# Substitutions in a nanobody against a bacterial YcgL domain

The target was the bacterial YcgL domain-containing protein BW247_15695.

Target sequence: MKCFVYRSERRADTYLYLPRADDFSTVPEALMRVFGKASLALEFELTPARKLAQAEPRQVMESLREQGFYLQMPPANETLI

Starting nanobody, numbered sequentially along the chain: QVQLVESGGGSVQAGGSLRLSCAASGNTSSILNFGWFRQAPGKEREGVAALAILVSETYYADSVKGRFTVSLDNAKNTVYLQMNSLKPEDTALYYCAATKTFVARNVLRASRYDYWGQGTQVTVSA

Backbone model:
Amino acid sequence: MKCFVYRSERRADTYLYLPRADDFSTVPEALMRVFGKASLALEFELTPARKLAQAEPRQVMESLREQGFYLQMPPANETLI
Amino acid sequence: QVQLVESGGGSVQAGGSLRLSCAASGNTSSILNFGWFRQAPGKEREGVAALAILVSETYYADSVKGRFTVSLDNAKNTVYLQMNSLKPEDTALYYCAATKTFVARNVLRASRYDYWGQGTQVTVSA
Repeated sequence: MKCFVYRSERRADTYLYLPRADDFSTVPEALMRVFGKASLALEFELTPARKLAQAEPRQVMESLREQGFYLQMPPANETLI
Repeated sequence: QVQLVESGGGSVQAGGSLRLSCAASGNTSSILNFGWFRQAPGKEREGVAALAILVSETYYADSVKGRFTVSLDNAKNTVYLQMNSLKPEDTALYYCAATKTFVARNVLRASRYDYWGQGTQVTVSA
């Protein structure tokens, strides 16, 4: 499946994966407020065998199928509540 | 590795209240969603309530809306399910679940969750 990766301007090392370029319609408004301005960083073909630096490809594919996006947070995120 | 331990289950008369607790331990700082699920004998496991931590949003099954409230005490890494106006049909084994994936759609679906507790029994007498 096609995958479009957007970098968050507001949050370091935080990325949003979409199945269609510039289509944020599936992303909750509340999440977009936390994520901030998005800039396209990468476009690639996602397969179960694709190696990703900080994500499991099958988990990303499932999230894209089930909700139309995948949020990648940095490994030690202490910003929640 | 995340471990979840439920407590607070028990027996209560219809119309009564119980508060379930779910203590999370291990690598809990990466958890993005919690969920409460239940399974009655001979039935499929069903989602009851969920919390998306990053956006502070809660979700409820229609059968429990207005009666159940999910909440998080982040300092204690503990998720609660306040259950009011209990009915006999609420009788079930209740499970706490968590995931490191941000989930905002179909949040009451068990397949969205990676970590599970052992469950705590809730029994509501007529």

All structures and effects described here came from comparing computed models, and none was measured.

## Variant 1

The binder's Ser56 went to Thr in CDR2, and Thr101 to Leu and Arg105 to His in CDR3. Ser56 had no consistent contact, Thr101 grazed target Gln59 and Tyr70, and Arg105 lay against target Gln67 with a backbone hydrogen bond.

The predicted effect was neither stronger nor weaker binding, so the starting design remained the current lead. Contacts were unchanged, plausibly because a backbone bond can survive a change of side chain.

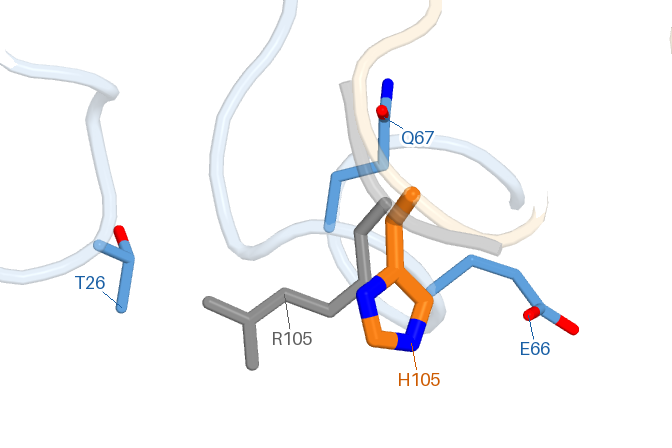
Arg105 to His beside target Thr26, Glu66 and Gln67, with the old side chain gray, the new one orange and target residues blue. Dashes in these pictures mark polar contacts in a single prediction; a bond that most other predictions lack is treated as absent in the text.

## Variant 2

Leu54 to Thr altered a CDR2 residue resting on target Val34, while Thr101 to Phe enlarged one skimming target Gln59 and Tyr70.

Modelling suggested poorer binding. No reliable placement emerged, but the shorter, more polar threonine may have covered Val34 less well.

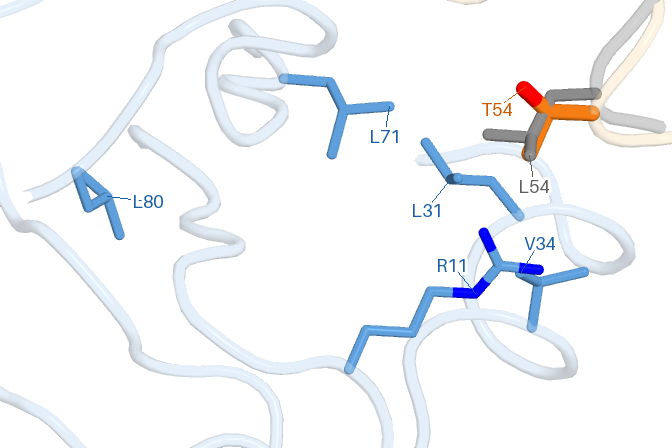
Leu54 to Thr near target Arg11, Leu31, Val34 and Leu71.

## Variant 3

Ile53 to Phe in CDR2 accompanied Asn106 to Tyr in CDR3. Ile53 had no regular partner, and Asn106 only brushed target Glu66.

Carrying both, the binder was predicted to bind worse than the current lead. Its position became uncertain, which such sparse original contacts did not explain.

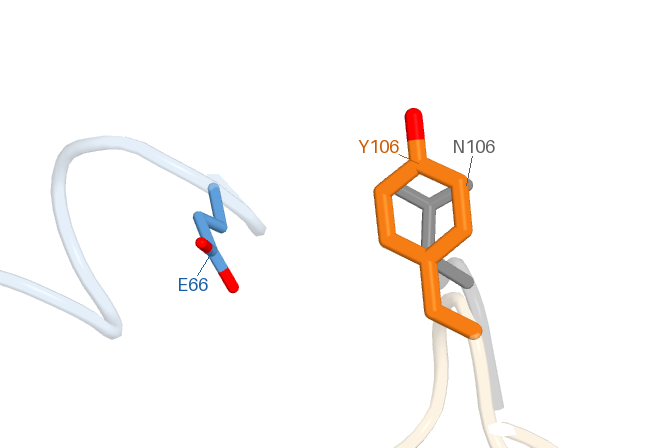
Asn106 to Tyr beside target Glu66.

## Variant 4

Val55 to Thr added a hydroxyl where CDR2 met the target's helical Ala30 and Leu31. Arg105 to Lys kept the positive charge against target Gln67.

The pair appeared to leave predicted affinity higher, and this variant became the current lead. Both positions kept their contacts, and binder Glu57 now touched target Ala30. Threonine, shaped like valine, may have preserved the fit while better suiting a partly exposed site.

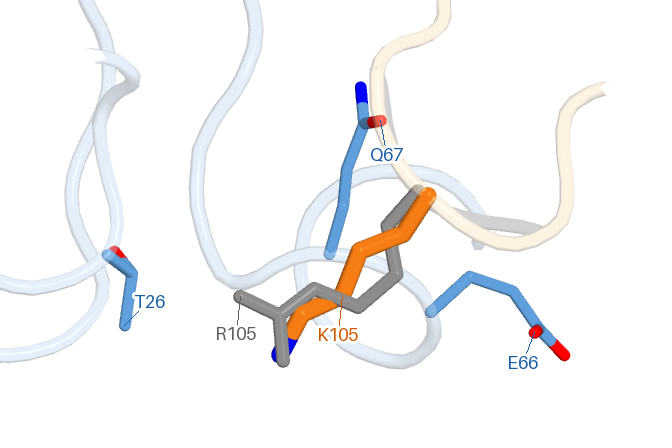
Arg105 to Lys beside target Thr26, Glu66 and Gln67.

## Variant 5

This variant combined Glu57 to Val, Phe102 to Tyr and Ala104 to His. Glu57 touched target Ala30. In CDR3, Phe102 nestled against target Leu31, Phe69 and Leu71, Ala104 met target Pro28, and both backbones hydrogen-bonded to target Gln67.

Engagement was predicted to be impaired. Tyr102 kept its contacts, His104 added target Phe69, and Val57 only grazed Ala30. A hydroxyl in the greasy patch, or crowding by histidine, may have been costly.

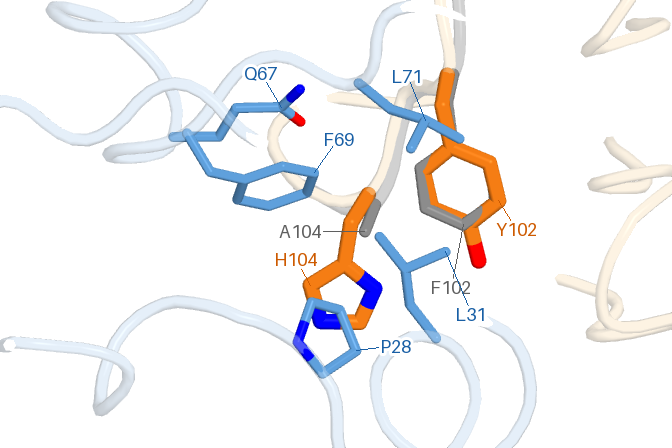
Phe102 to Tyr and Ala104 to His among target Pro28, Leu31, Gln67, Phe69 and Leu71.

## Variant 6

Ser29 to Asp in CDR1 came with Leu54 to Phe and Val103 to Thr. Ser29 and Val103 lightly touched target Ala76 and Gln67, respectively, while Leu54 now leaned on target Met73.

The computed verdict was a loss. Phe54 spread across target Thr14, Leu31, Val34, Leu71 and Met73, but binder Ala104 left target Pro28, and the salt bridge to target Glu66 passed from Arg109 to Arg112. The larger ring may have displaced CDR3.

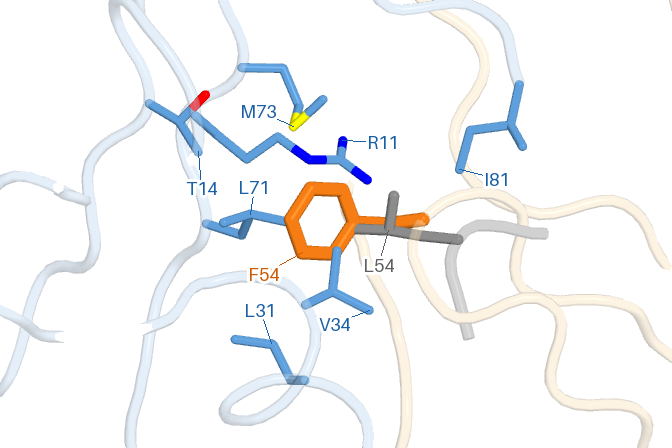
Leu54 to Phe amid target Thr14, Leu31, Val34, Leu71 and Met73.

## Variant 7

The substitutions were Glu57 to Lys, reversing a charge beside target Ala30; Phe102 to Pro, at the hydrophobic patch; and Lys105 to Ala, against target Gln67.

The predicted effect was much weaker binding, with no dependable pose. Proline lacks both the aromatic ring and a backbone NH, making it a plausible culprit.

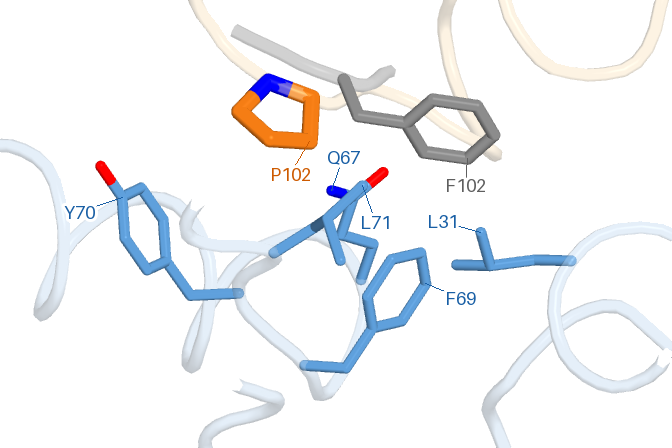
Phe102 to Pro, overlaid on the current lead's pose, near target Leu31, Gln67, Phe69 and Leu71.

## Variant 8

Leu54 to Thr and Phe102 to Ala shrank residues touching target Met73 and the Leu31 patch, respectively. Asn106 to Leu replaced an amide skirting target Glu66.

Modelling suggested far poorer binding and could not place the binder with confidence. Trimming two hydrophobic side chains probably left too little surface to bury.

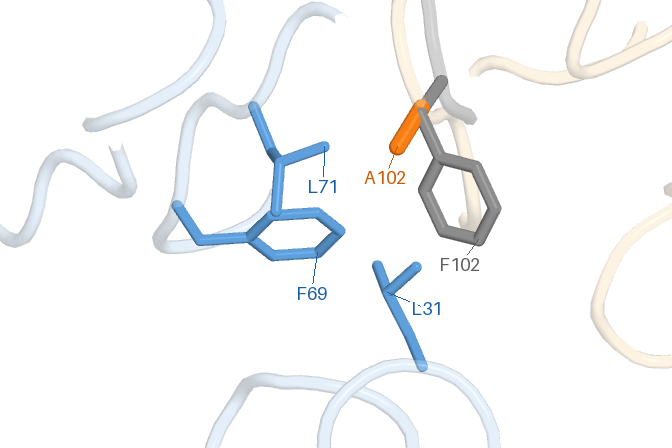
Phe102 to Ala facing target Leu31, Phe69 and Leu71.

## Variant 9

Ser30 to Arg lengthened a CDR1 residue without a lasting contact. Thr101 to Ile removed a hydroxyl at a position then hydrogen-bonded to target Gln59, and Val103 to Ile enlarged a residue grazing target Gln67.

With these substitutions, the binder was predicted to bind better and became the current lead. Arg30 reached target Ala76, while both isoleucines made only light contact. The added reach may have helped, though no substitution was tested alone.

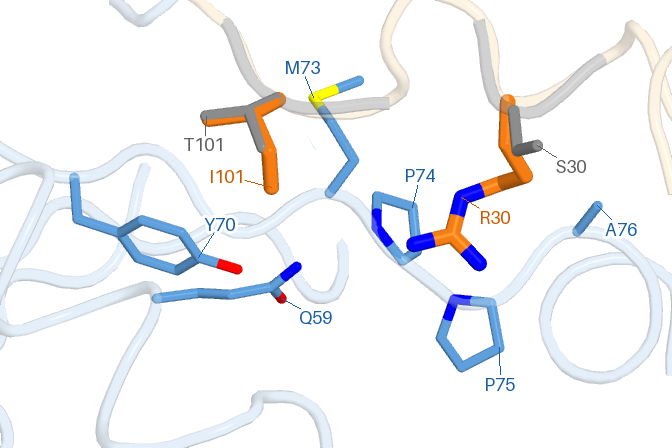
Ser30 to Arg and Thr101 to Ile near target Gln59, Tyr70 and Ala76.

## Variant 10

Thr55 to Val, against target Ala30 and Leu31, and Ile103 to Val, at the edge of target Gln67, restored two starting residues.

Predicted affinity came out far lower. Both valines kept the same partners and binder Arg112 gained contact with target Glu66, so the contacts did not explain the drop.

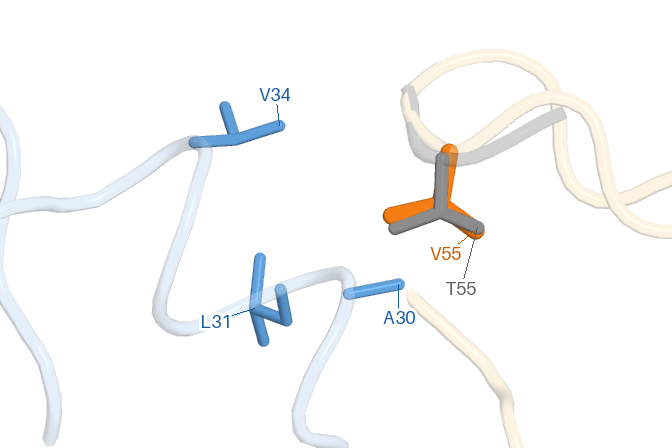
Thr55 to Val against target Ala30, Leu31 and Val34.

## Variant 11

Ser29 to Ile and Arg30 to Val changed two CDR1 residues bordering target Ala76. Phe102 to Ser put a small polar group at the hydrophobic patch.

Modelled engagement was severely impaired, and no trustworthy pose remained. Serine presumably could not replace the ring's packing against target Leu31, Phe69 and Leu71.

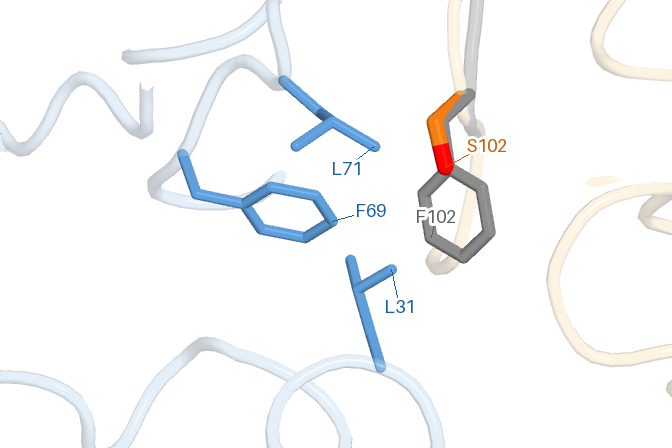
Phe102 to Ser facing target Leu31, Phe69 and Leu71.

## Variant 12

Leu32 to Gln made a CDR1 residue on target Met73 polar, and Glu57 to Thr removed a charge beside target Ala30.

The prediction was a gain, making this the current lead. Gln32 only brushed target Leu71 and Met73, and Thr57 only brushed Ala30. Lighter contacts did not account for the improvement, though neutral polar groups may have suited these margins.

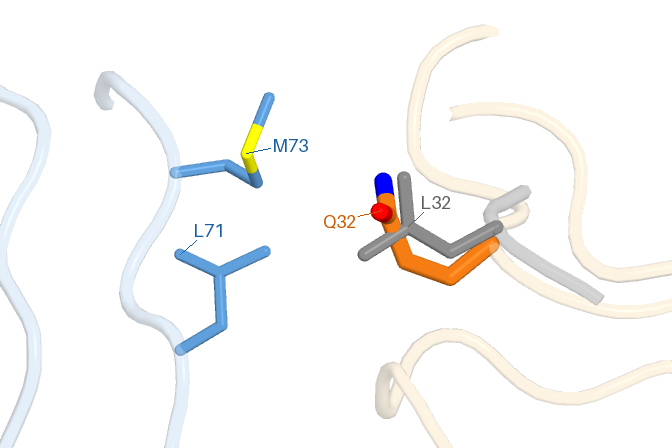
Leu32 to Gln beside target Leu71 and Met73.

## Variant 13

Arg30 to Phe came with Ile103 to Met and Ala104 to Leu. Arg30 skimmed target Gln54, Pro74 and Ala76, Ile103 skimmed target Gln67, and Ala104 sat against target Pro28.

The expected effect was much weaker binding. No convincing complex formed, perhaps because leucine, like histidine earlier, crowded the spot where the binder's backbone met Gln67.

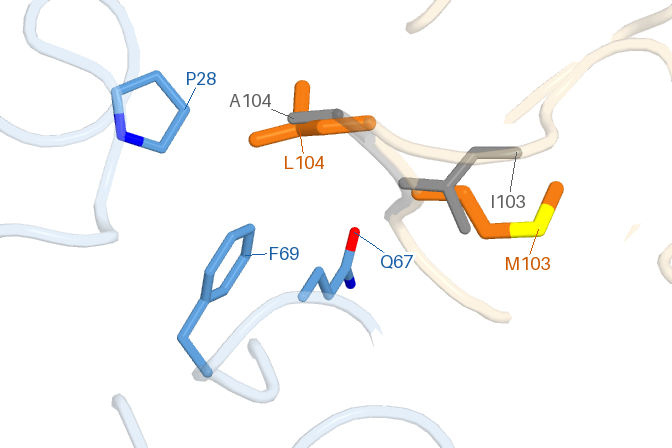
Ala104 to Leu and Ile103 to Met near target Pro28, Gln67 and Phe69.

## Variant 14

Phe102 to Arg, Ala104 to Ser and Arg112 to Ser changed CDR3 at the target's hydrophobic patch, Pro28 and Glu66, respectively.

Modelling pointed to far poorer binding, without a settled pose. Burying arginine among nonpolar residues was probably expensive, and Ser112 offered no charge to complement Glu66.

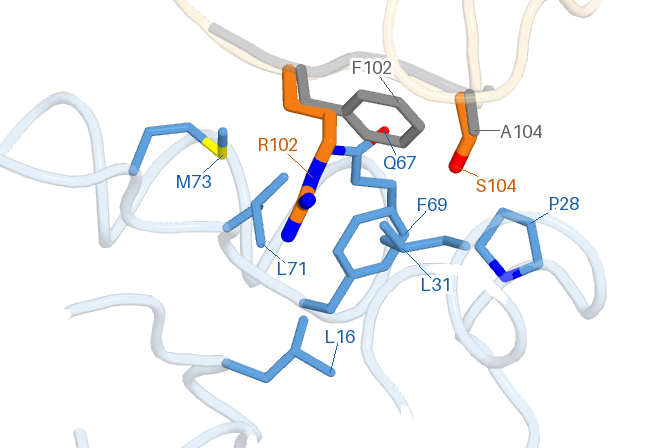
Phe102 to Arg and Ala104 to Ser, overlaid on the current lead's pose, near target Pro28, Leu31, Phe69 and Leu71.

## Variant 15

Gln32 to Phe and Asn106 to His put rings at positions that lightly touched target Leu71 and Met73, and target Glu66, respectively.

Carrying them, the binder was predicted to bind like the current lead, which stayed. Phe32 pressed on target Leu71, Met73 and Ile81, while binder Ile31 and Phe34 met target Leu80. The target's tail may have been too mobile to reward this packing.

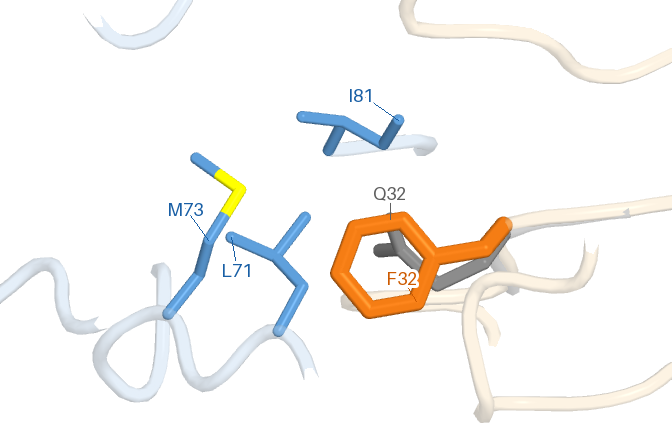
Gln32 to Phe beside target Leu71, Met73 and Ile81.

## Variant 16

Asn27 to Phe changed a CDR1 residue with no consistent partner, and Ile103 to Ser shortened one brushing target Gln67.

Predicted affinity stayed about where it was, and the current lead was kept. Phe27 lay along target Glu78, Thr79 and Leu80, and neighboring binder residues added contacts, but Arg109 lost its salt bridge to target Glu66. These changes may have cancelled out.

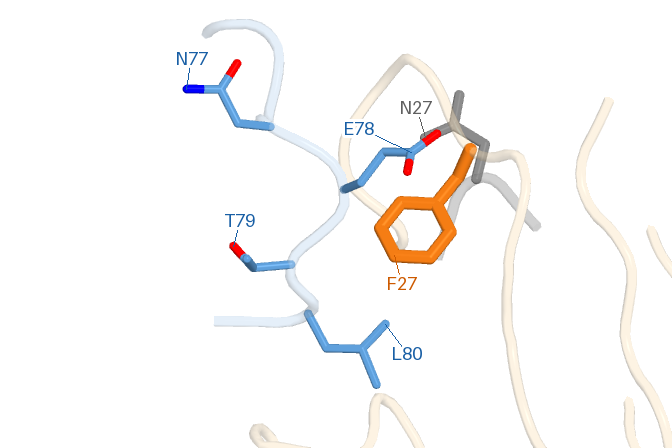
Asn27 to Phe along target Asn77, Glu78, Thr79 and Leu80.

## Variant 17

Arg30 to Ser, Thr55 to Val and Ile101 to Thr restored starting residues. Arg30 grazed the region around target Ala76, Thr55 met target Ala30 and Leu31, and Ile101 now rested on target Gln59.

Engagement was expected to be impaired. Ser30 lost contact, Thr101 touched only lightly, and Val55 kept its partners. Valine at 55 had also featured in variant 10, suggesting a preference for threonine without proving it.

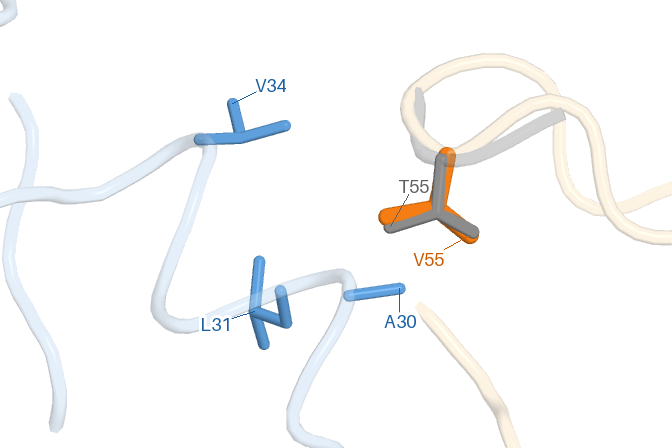
Thr55 to Val beside target Ala30, Leu31 and Val34.

## Variant 18

Gln32 to Met changed a residue skimming target Leu71 and Met73. Asn106 to Tyr and Arg112 to Tyr changed one grazing target Glu66 and another lying against it.

The computed call was a loss. Met32 settled on Met73, binder Ile103 on target Gln67, and Tyr112 hydrogen-bonded to Glu66. That neutral bond may have been a poor exchange for arginine's charge.

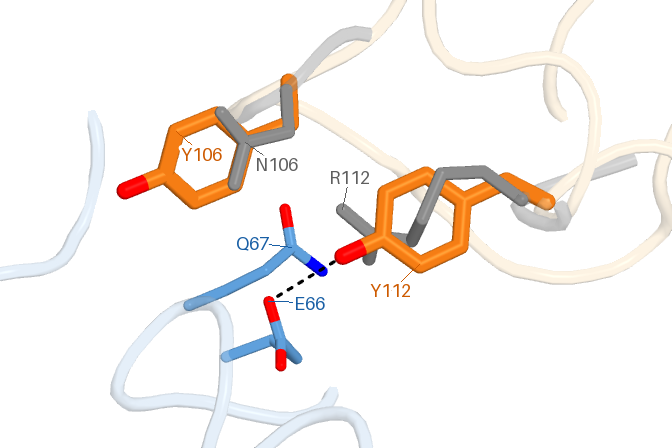
Arg112 to Tyr and Asn106 to Tyr near target Glu66 and Gln67.

## Variant 19

Arg30 to Tyr, near target Ala76, joined Leu54 to Glu and Arg109 to Tyr. Leu54 covered target Val34 and Met73, and Arg109 formed a salt bridge with target Glu66.

The predicted effect was much weaker binding. Tyr30 touched Ala76 and Glu54 paired with target Arg11, but Tyr109 lost contact. The new salt bridge probably could not repay losing the old one and placing a charge against Val34 and Met73.

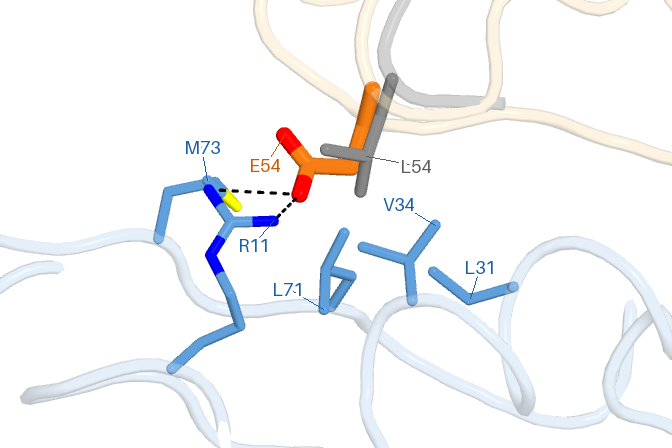
Leu54 to Glu among target Arg11, Leu31, Val34, Leu71 and Met73.

## What the predictions favored

Variant 12 was the best design, with far better predicted binding than the start and a moderately confident interface. It carried Ser30 to Arg, Leu32 to Gln, Val55 to Thr, Glu57 to Thr, Thr101 to Ile, Val103 to Ile and Arg105 to Lys.

Final sequence: QVQLVESGGGSVQAGGSLRLSCAASGNTSRIQNFGWFRQAPGKEREGVAALAILTSTTYYADSVKGRFTVSLDNAKNTVYLQMNSLKPEDTALYYCAATKIFIAKNVLRASRYDYWGQGTQVTVSA

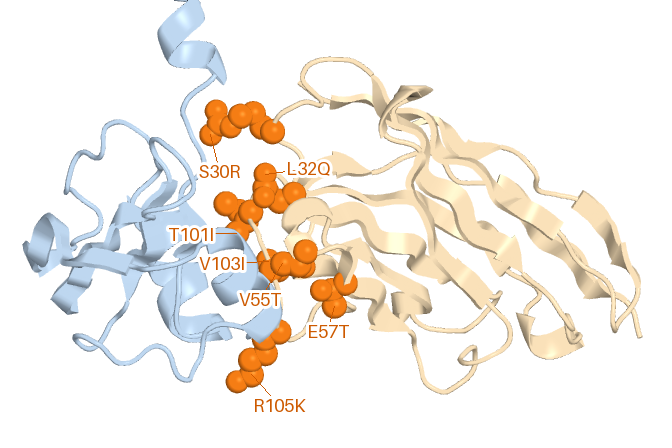
The final complex, with the target pale blue, the binder pale orange and side chains differing from the start as orange spheres.

Substitutions always came in groups, so each preference remained an inference. The predictions favored a hydrophobic center: binder Phe102 on target Leu31, Phe69 and Leu71, and binder Leu54 on target Val34 and Met73. Every variant replacing either fared worse. They also favored a small Ala104 against target Pro28, with the backbones of binder residues 102 and 104 hydrogen-bonded to target Gln67.

Around that center, the models favored positive Arg109 and Arg112 beside target Glu66, Lys105 against target Gln67, Thr55 on target Ala30 and Leu31, and Ile101 on target Gln59. They argued against shrinking or charging the hydrophobic anchors, enlarging residue 104, or giving up the arginines near Glu66. Extra aromatic contact with the target's tail brought no predicted benefit.